Designing an antibody Fv against small nuclear ribonucleoprotein G

The target is small nuclear ribonucleoprotein G from Dikarya: MSKAAAPDLKKYLDKQVFVQLNGSRKVYGVLRGYDIFLNIVVEDAYEEKSTGEKAPIGSAAIRGNSVIMIEALDKIA

The starting Fv, with VH and VL each numbered sequentially, is: VH: QVQLQESGPGLVKPSQTLSLTCSFSGFSLATSYVDNGWIRQPSGKGLEWLAHIGWFGTKAYNPSLKSRLTISKDTSKNQVSLKITSVTAADTAVYFCARFSGSDPGYDSWGQGTLVTVSS VL: DIQMTQSTSSLSASVGDRVTITCRASQSISGYLNWYQQKPGKAVKLLIYWADSLHSGVPSRFSGSGSGTDYTLTISSLQQEDFATYFCQQTYSVILTFGQGTKLEIK

Folding the sequences together gives this model.
């Protein structure tokens, strides 16, 4: 993910987000930070398995090159 | 309280390798997702960015100096280091280390700087 | 490399003045622009990130603006402690670059 083509990460900071990763992996969590390489940190995170199971993963640091899409969620329960 | 402290040789002879270390207190490189950088300032001049290391270890270097620079991180010692090979008088400067925050993306904590003089 | 130009190297002002410092990038940097304050004997301070976002603990008299290639730092009512050197920095590229600095001096 290059900065020229990357989403504006500042609008997602401290928001509940959905993160689509390479290999059809899906992560939900709160976006807490990013760096100049567009690596991101999500907290209170879980991974949604293909079965629909939600596996808690705590705090996750994700390589920017693995991120396909980030979407803000409208509501947090 | 987050604090950064540069350590360097003070005086280095031309053609030698300059080695600098930044020691951190008040947070842990092993458990924190932060980047680190090195910046220098020759006397009476502006800030020159040298190198940056990301929390996954990806490195970026000032291209005018790239062949002479090596940045590294040792999380067990809570330290970041910079080496500059083949120094000349042009490398005389105050050297700063800094932390790059992901939440307020910028160098949000700096050391006080350490003077390095290159002199025969 | 993205070159950052601060066209004014030195600026004189009085306490209470409104001061504007400018910074221009050699290409669009899409608001990835920070401002720093440097005083002798003190650690450098981050003032503004993302062109216009105020870093925690920075007084509200500081503000940033701009887009594309042209950016400004404004101090709305200059205080004695604001006499310092101010640097802009782009973070659009992984090759980070600073402007050459603008020294703000007592008139």
């Amino acid at each position: 993910m290059s900065k020229a083509a990357a989403p504006d990460l500042k609008k997602y900071l401290d928001k509940q987000v959905f993160v689509q990763l390479n290999g059809s992996r899906k992560v939900y969590g709160v976006l807490r930070g990013y760096d100049i390489f567009l690596n991101i940190v999500v907290e209170d995170a879980y991974e949604e398995k293909s079965t629909g199971e939600k596996a808690p993963i705590g705090s996750a640091a994700i390589r920017g090159n693995s991120v396909i899409m980030i979407e803000a969620l409208d509501k947090i329960a | 309280q987050v604090q950064l402290q540069e350590s360097g040789p003070g005086l280095v002879k031309p053609s030698q390798t300059l080695s600098l270390t930044c020691s951190f207190s008040g947070f842990s490189l092993a458990t924190s997702y932060v980047d680190n950088g090195w910046i220098r300032q020759p006397s009476g001049k502006g800030l020159e960015w040298l190198a940056h290391i990301g929390w996954f270890g990806t490195k970026a270097y000032n291209p005018s100096l790239k062949s002479r620079l090596t940045i590294s991180k040792d999380t067990s010692k809570n330290q970041v280091s910079l080496k500059i090979t083949s120094v000349t008088a042009a490398d005389t400067a105050v050297y700063f280390c800094a932390r790059f925050s992901g939440s307020d993306p910028g160098y949000d904590s700096w050391g006080q700087g350490t003077l390095v003089t290159v002199s025969s | 490399d993205i070159q950052m130009t601060q066209s004014t190297s030195s600026l004189s002002a009085s306490v209470g003045d409104r001061v504007t410092i400018t910074c221009r990038a050699s290409q669009s940097i899409s608001g990835y622009l920070n401002w720093y304050q440097q005083k002798p004997g003190k650690a450098v301070k981050l003032l503004i990130y993302w062109a216009d976002s105020l870093h925690s603990g920075v007084p509200s008299r500081f503000s940033g603006s701009g887009s594309g290639t042209d950016y400004t730092l404004t101090i709305s009512s200059l205080q004695q402690e604001d006499f310092a050197t101010y640097f802009c920095q782009q973070t659009y590229s992984v090759i980070l670059t600073f402007g050459q600095g603008t020294k703000l001096e007592i008139k």

All structures and effects described here are computed predictions, untested by experiment.

The first mutant changes VL tyrosine 92 to phenylalanine in CDR-L3, which makes no appreciable difference to predicted complex formation. Either ring rests against target Lys3, so the hydroxyl seems dispensable. The starting design remains the baseline.

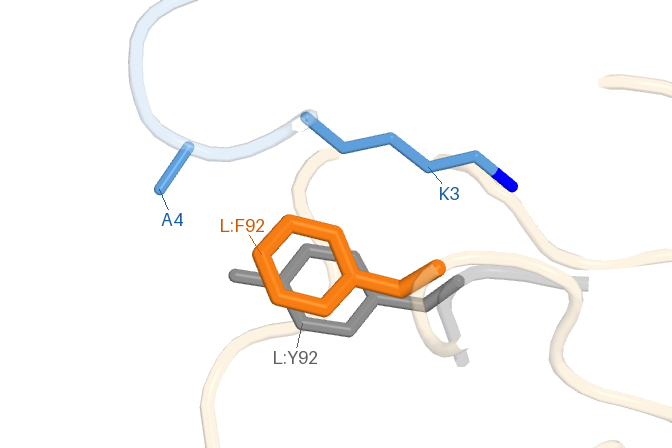
VL tyrosine 92 to phenylalanine, with the old side chain gray, the new one orange, and target Lys3 and Ala4 blue. Only one of the repeated predictions is pictured each time, with dashes for its possible hydrogen bonds; only those that persist from model to model count as bonds in the text.

With VH phenylalanine 56 to methionine in CDR-H2 and VH serine 101 to methionine in CDR-H3, predicted recognition is poorer than in the baseline. VH Met56 keeps the ring's contacts with target Asn39 and Arg63 but misses Ala61 and Ile62. Target Tyr34 loses its faint contact with VH position 101, its backbone hydrogen bond to VH Gly102 and its packing with VH Pro105. Either mutation could be responsible, and neither is kept.

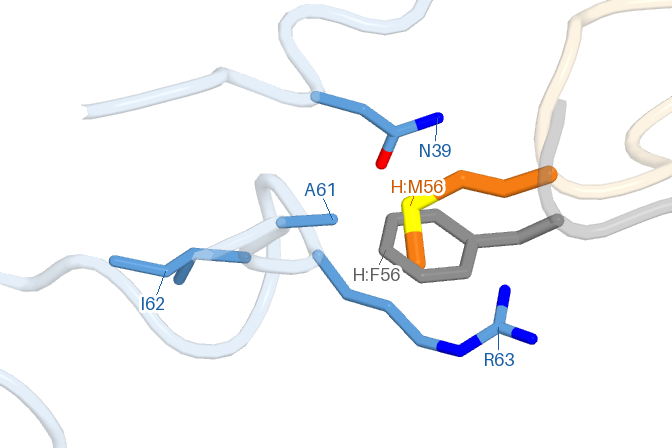
VH phenylalanine 56 to methionine, with target Asn39, Ala61, Ile62 and Arg63.

Judged against the baseline, VH aspartate 35 to tyrosine in CDR-H1 greatly diminishes predicted binding. The original side chain lies against target Asp35, so removing its like charge might seem helpful, yet the mutant cannot be placed reliably on the target. The bulky ring may simply not fit.

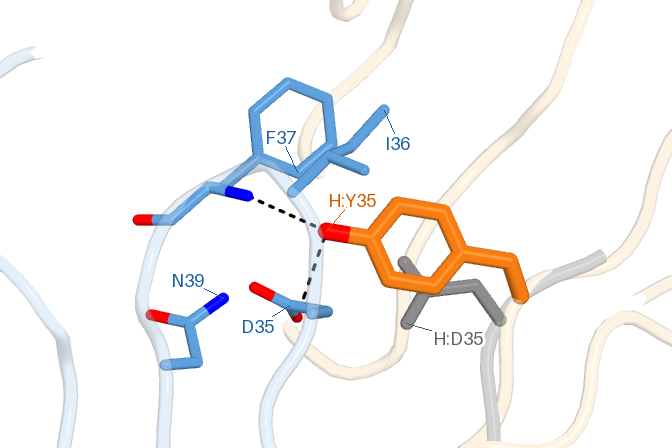
VH aspartate 35 to tyrosine, with target Asp35, Ile36, Phe37 and Asn39.

The mutant carrying VH glycine 54 to isoleucine in CDR-H2 is expected to bind far less strongly than the baseline. The glycine only grazes target Asp35 and Phe37, and no dependable complex emerges with isoleucine. Perhaps the loop needs glycine's small size or backbone freedom.

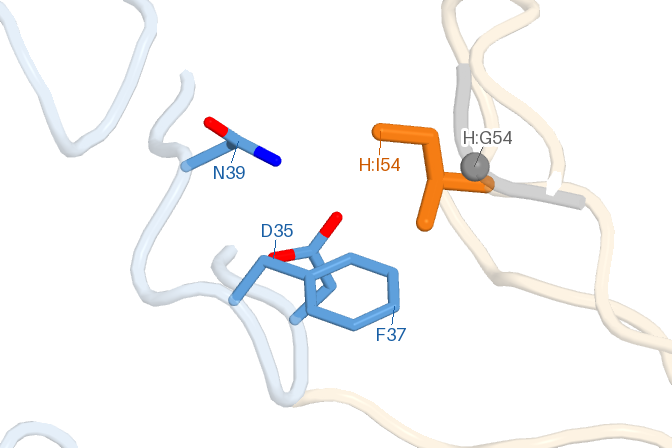
VH glycine 54 to isoleucine, with target Asp35, Phe37 and Asn39.

For VH glycine 102 to aspartate in CDR-H3, the predicted consequence is a large loss in complex formation. The glycine makes a backbone-to-backbone hydrogen bond with target Tyr34, whereas the mutant's binding geometry is uncertain. A carboxylate here may be costly to bury, or repelled by target Asp35.

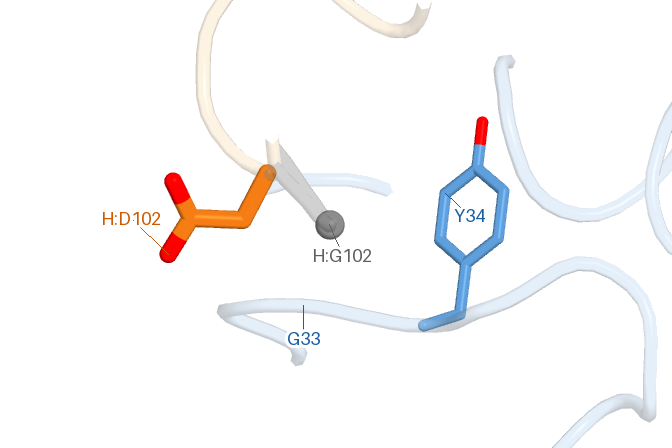
VH glycine 102 to aspartate, with target Gly33 and Tyr34.

With VH glycine 102 to isoleucine, predicted recognition is improved over the baseline. The backbone bond survives, and the new side chain packs against target Gly33, Tyr34, Asp35 and Val41. VL Ser53 also gains a hydrogen bond to target Lys10. There is evidently room for a nonpolar group, which suggests that aspartate's problem is charge more than size. This mutant becomes the baseline.

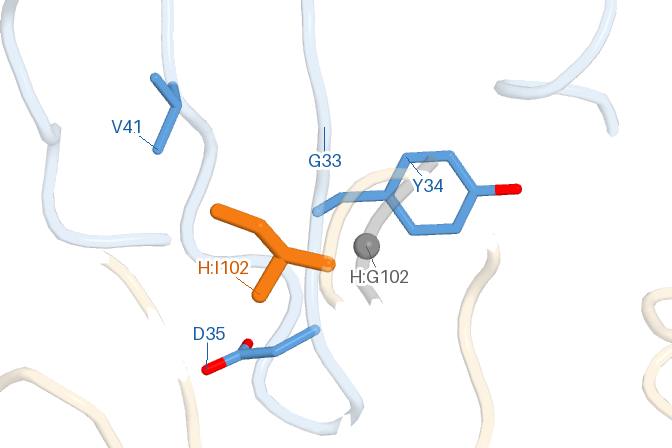
VH glycine 102 to isoleucine, with target Gly33, Tyr34, Asp35 and Val41.

Against this baseline, VH serine 103 to glutamate in CDR-H3 confers weaker predicted binding. The serine brushes target Leu13, Arg32 and Gly33, while the glutamate residue makes a backbone hydrogen bond to target Lys10. However, that lysine loses its salt bridge to VL Asp52 and its bond to VL Ser53, and VH Ile102 loses its backbone bond to target Tyr34. Together these losses may outweigh the gain.

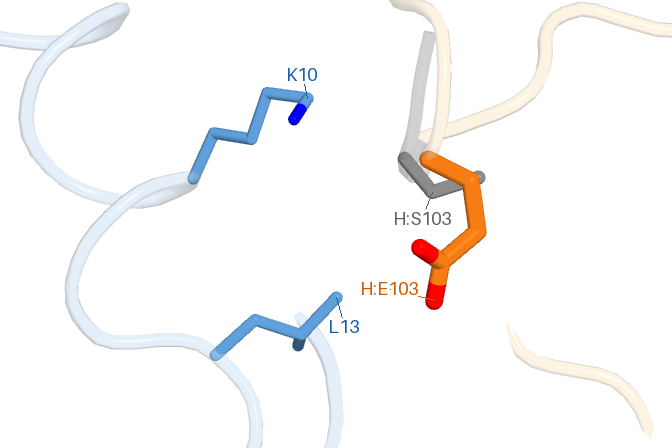
VH serine 103 to glutamate, with the old binder laid onto the new pose, and target Lys10 and Leu13.

The mutant carrying VH threonine 58 to glutamate in CDR-H2 is predicted to bind more strongly than the baseline. Glutamate preserves the packing on target Phe37 and adds a hydrogen bond to target Asn39, while VH Trp55 gains contact with target Tyr34, Asp35 and Asn39. The longer polar side chain apparently earns enough to offset bringing a like charge near target Asp35. The mutation joins the baseline.

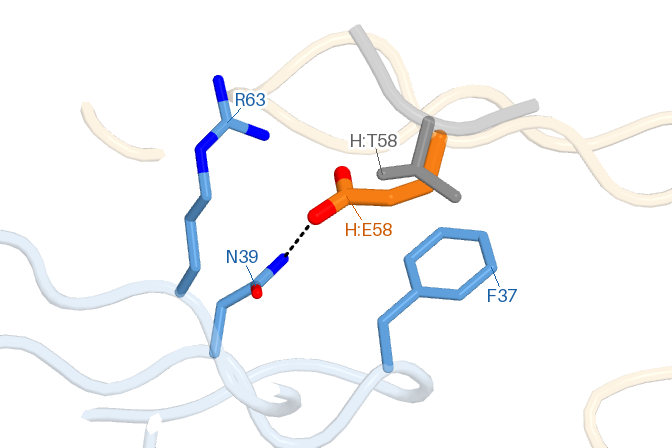
VH threonine 58 to glutamate, with target Phe37, Asn39 and Arg63.

Changing VH phenylalanine 56 to valine brings a loss in predicted complex formation. The ring spans target Asn39, Ala61, Ile62 and Arg63, but valine reaches only Arg63, probably because it is too short to cover this patch. VL Tyr32 also loses a hydrogen bond to the backbone of target Pro7. Phenylalanine stays.

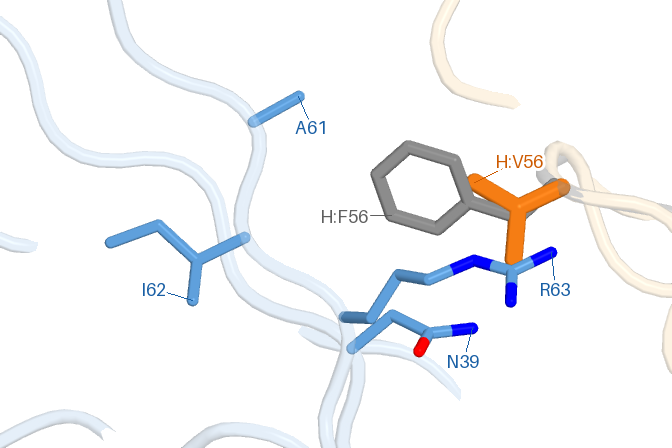
VH phenylalanine 56 to valine, with target Asn39, Ala61, Ile62 and Arg63.

With VL serine 53 to threonine in CDR-L2, modelled recognition is about equal to the baseline's. The hydrogen bond to target Lys10 disappears, as does some packing by VH Trp55, while VL Tyr32 gains contact with target Tyr34. The lost interactions seem either minor or compensated, and serine is retained.

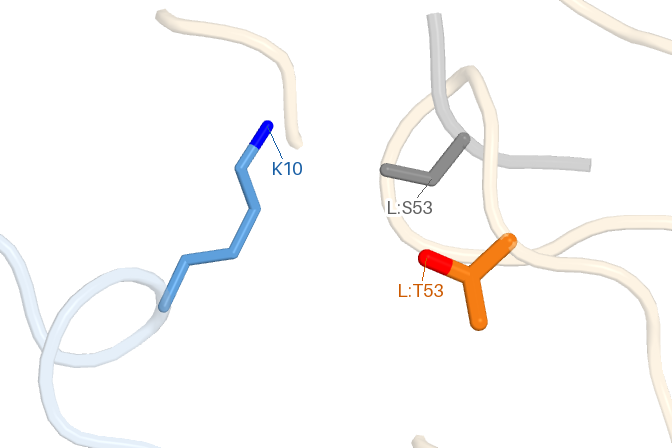
VL serine 53 to threonine, with target Lys10.

Judged against the baseline, VH tryptophan 55 to tyrosine in CDR-H2 together with VH proline 105 to methionine in CDR-H3 confers improved predicted binding. The tryptophan covers target Tyr34, Asp35, Asn39, Ile40 and Val41, whereas the smaller tyrosine rests on target Ala61. The long, flexible methionine extends proline's contact with target Tyr34 to Asp35 and Ile36. VH Tyr33 also gains packing on target Ser59 and Ala60 and a hydrogen bond to that serine's backbone.

This rearrangement appears to repay several losses, including the salt bridge from VL Asp52 to target Lys10 and the contact of VL Val94 with target Phe37. Neither mutation can be credited alone, and both enter the baseline.

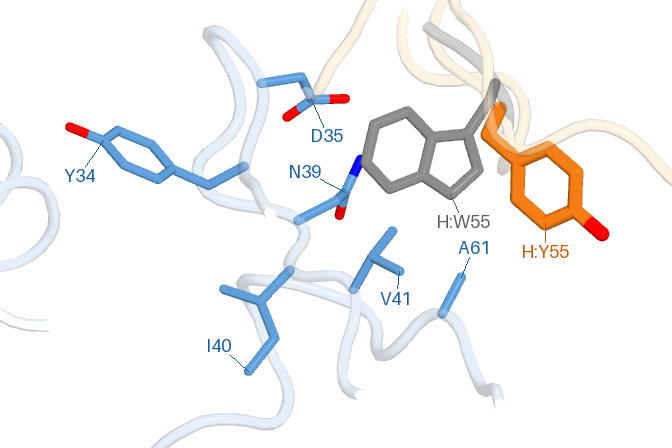
VH tryptophan 55 to tyrosine, with target Tyr34, Asp35, Asn39, Ile40, Val41 and Ala61.

The mutant carrying VL valine 94 to threonine in CDR-L3 is expected to bind about as strongly as the baseline. Packing against target Ile36 fades to a light touch with the more polar side chain, suggesting that this contact contributes little. Valine is retained.

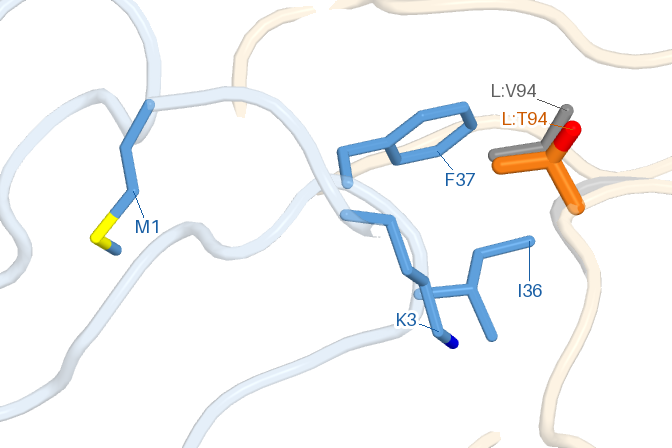
VL valine 94 to threonine, with target Met1, Lys3, Ile36 and Phe37.

Changing VH serine 101 to lysine makes essentially no difference to predicted complex formation. Neither residue holds a lasting contact with the target, so the added charge presumably finds no partner there. The baseline stands.

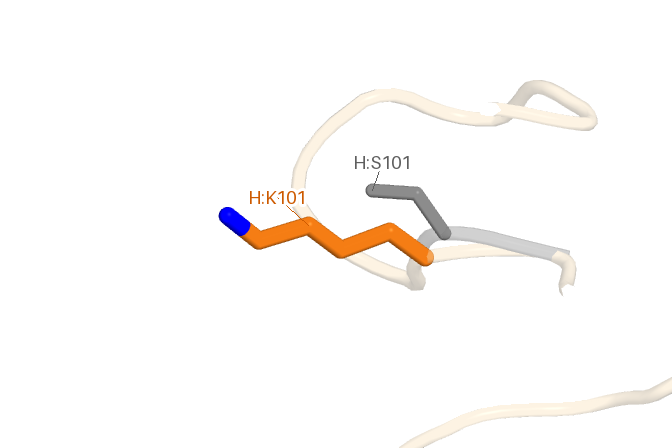
VH serine 101 to lysine, with no target residue near enough to draw.

With VH isoleucine 53 to valine and VH phenylalanine 56 to leucine, both in CDR-H2, predicted recognition is poorer than in the baseline. Either residue at VH position 53 only skims target Phe37. The leucine keeps target Asn39, Ala61 and Arg63 and adds a backbone hydrogen bond to the arginine, but loses target Ile62. Elsewhere, VH Tyr55 gains contact with target Asp35 and Asn39, and VH Tyr33 leaves target Ala60. This mutant cannot separate the two mutations, and both are dropped.

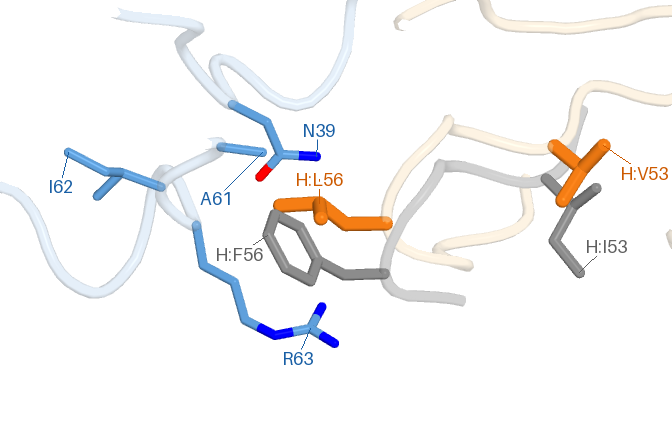
VH phenylalanine 56 to leucine and isoleucine 53 to valine, with target Asn39, Ala61, Ile62 and Arg63.

On its own, VH phenylalanine 56 to leucine diminishes predicted binding relative to the baseline. Contact with target Ile62 is again lost. The backbone bond to target Arg63 does not make up the difference, even with a new salt bridge from VH Glu58 to that arginine. Methionine, valine and leucine all miss target Ile62, suggesting that this patch needs the breadth of the ring, which is kept.

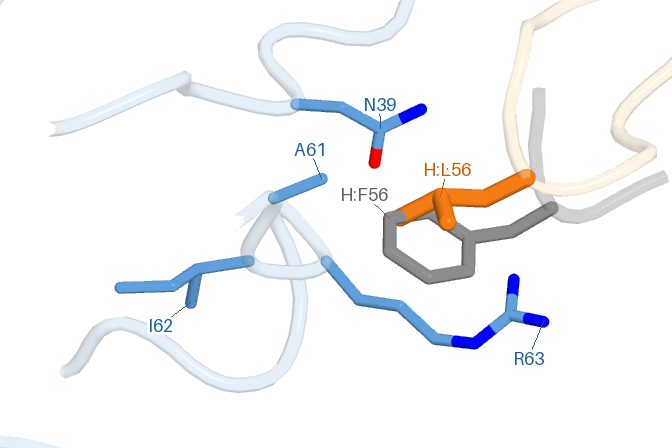
VH phenylalanine 56 to leucine, with target Asn39, Ala61, Ile62 and Arg63.

The mutant carrying VL serine 30 to methionine in CDR-L1 is predicted to bind about as strongly as the baseline. Serine has no stable contact, and methionine just reaches target Pro7, probably too lightly to matter. The mutation is not kept.

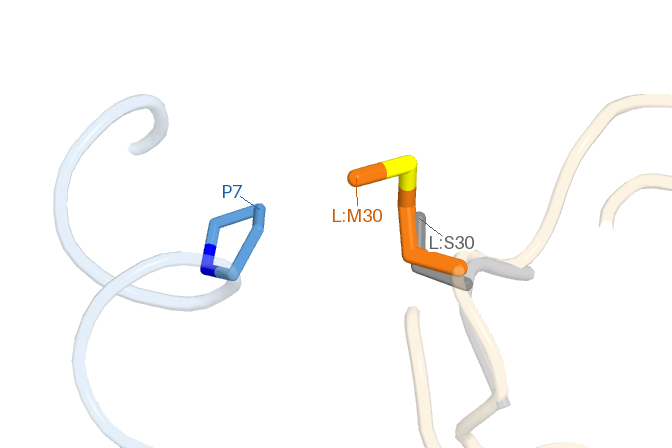
VL serine 30 to methionine, with target Pro7.

The best design overall combines four VH mutations: tryptophan 55 to tyrosine, threonine 58 to glutamate, glycine 102 to isoleucine and proline 105 to methionine. Its interface is modelled with confidence, and its predicted binding is far better than the starting design's. Its sequence is: VH: QVQLQESGPGLVKPSQTLSLTCSFSGFSLATSYVDNGWIRQPSGKGLEWLAHIGYFGEKAYNPSLKSRLTISKDTSKNQVSLKITSVTAADTAVYFCARFSISDMGYDSWGQGTLVTVSS VL: DIQMTQSTSSLSASVGDRVTITCRASQSISGYLNWYQQKPGKAVKLLIYWADSLHSGVPSRFSGSGSGTDYTLTISSLQQEDFATYFCQQTYSVILTFGQGTKLEIK

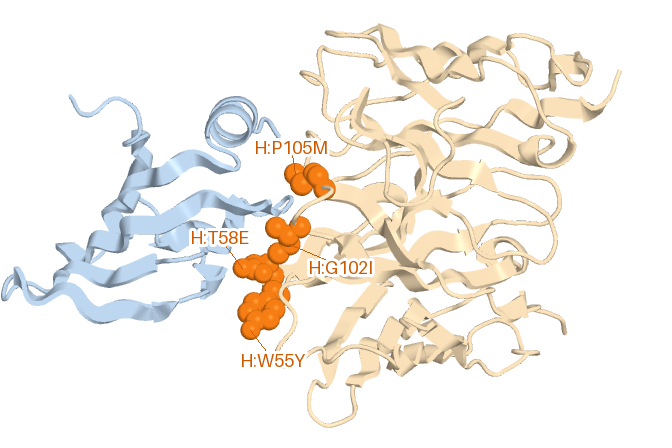
The final complex, with the target pale blue, the binder pale orange and the mutated side chains as orange spheres.

The predictions favor a binder that covers the target from Gly33 to Phe37, along with Asn39, Val41 and Ser59 to Arg63. They favor nonpolar isoleucine at VH 102, aromatic phenylalanine at VH 56, and a glutamate at VH 58 that can hydrogen bond to target Asn39. VH Tyr55 and Met105 are supported as a pair. Around these, VH Tyr33 lies on target Val41 and Ser59 to Ala61, VH His52 on target Ile36 and Phe37, and VL Tyr32 and Trp50 on target Tyr34, although no mutant tests these binder residues.

The predictions disfavor tyrosine at VH 35 and isoleucine at VH 54, probably for their bulk, as well as acidic residues at VH 102 or 103 and the nonaromatic replacements tried at VH 56. They are largely indifferent to lysine at VH 101 and to the mutations tried at VL 30, 53, 92 and 94.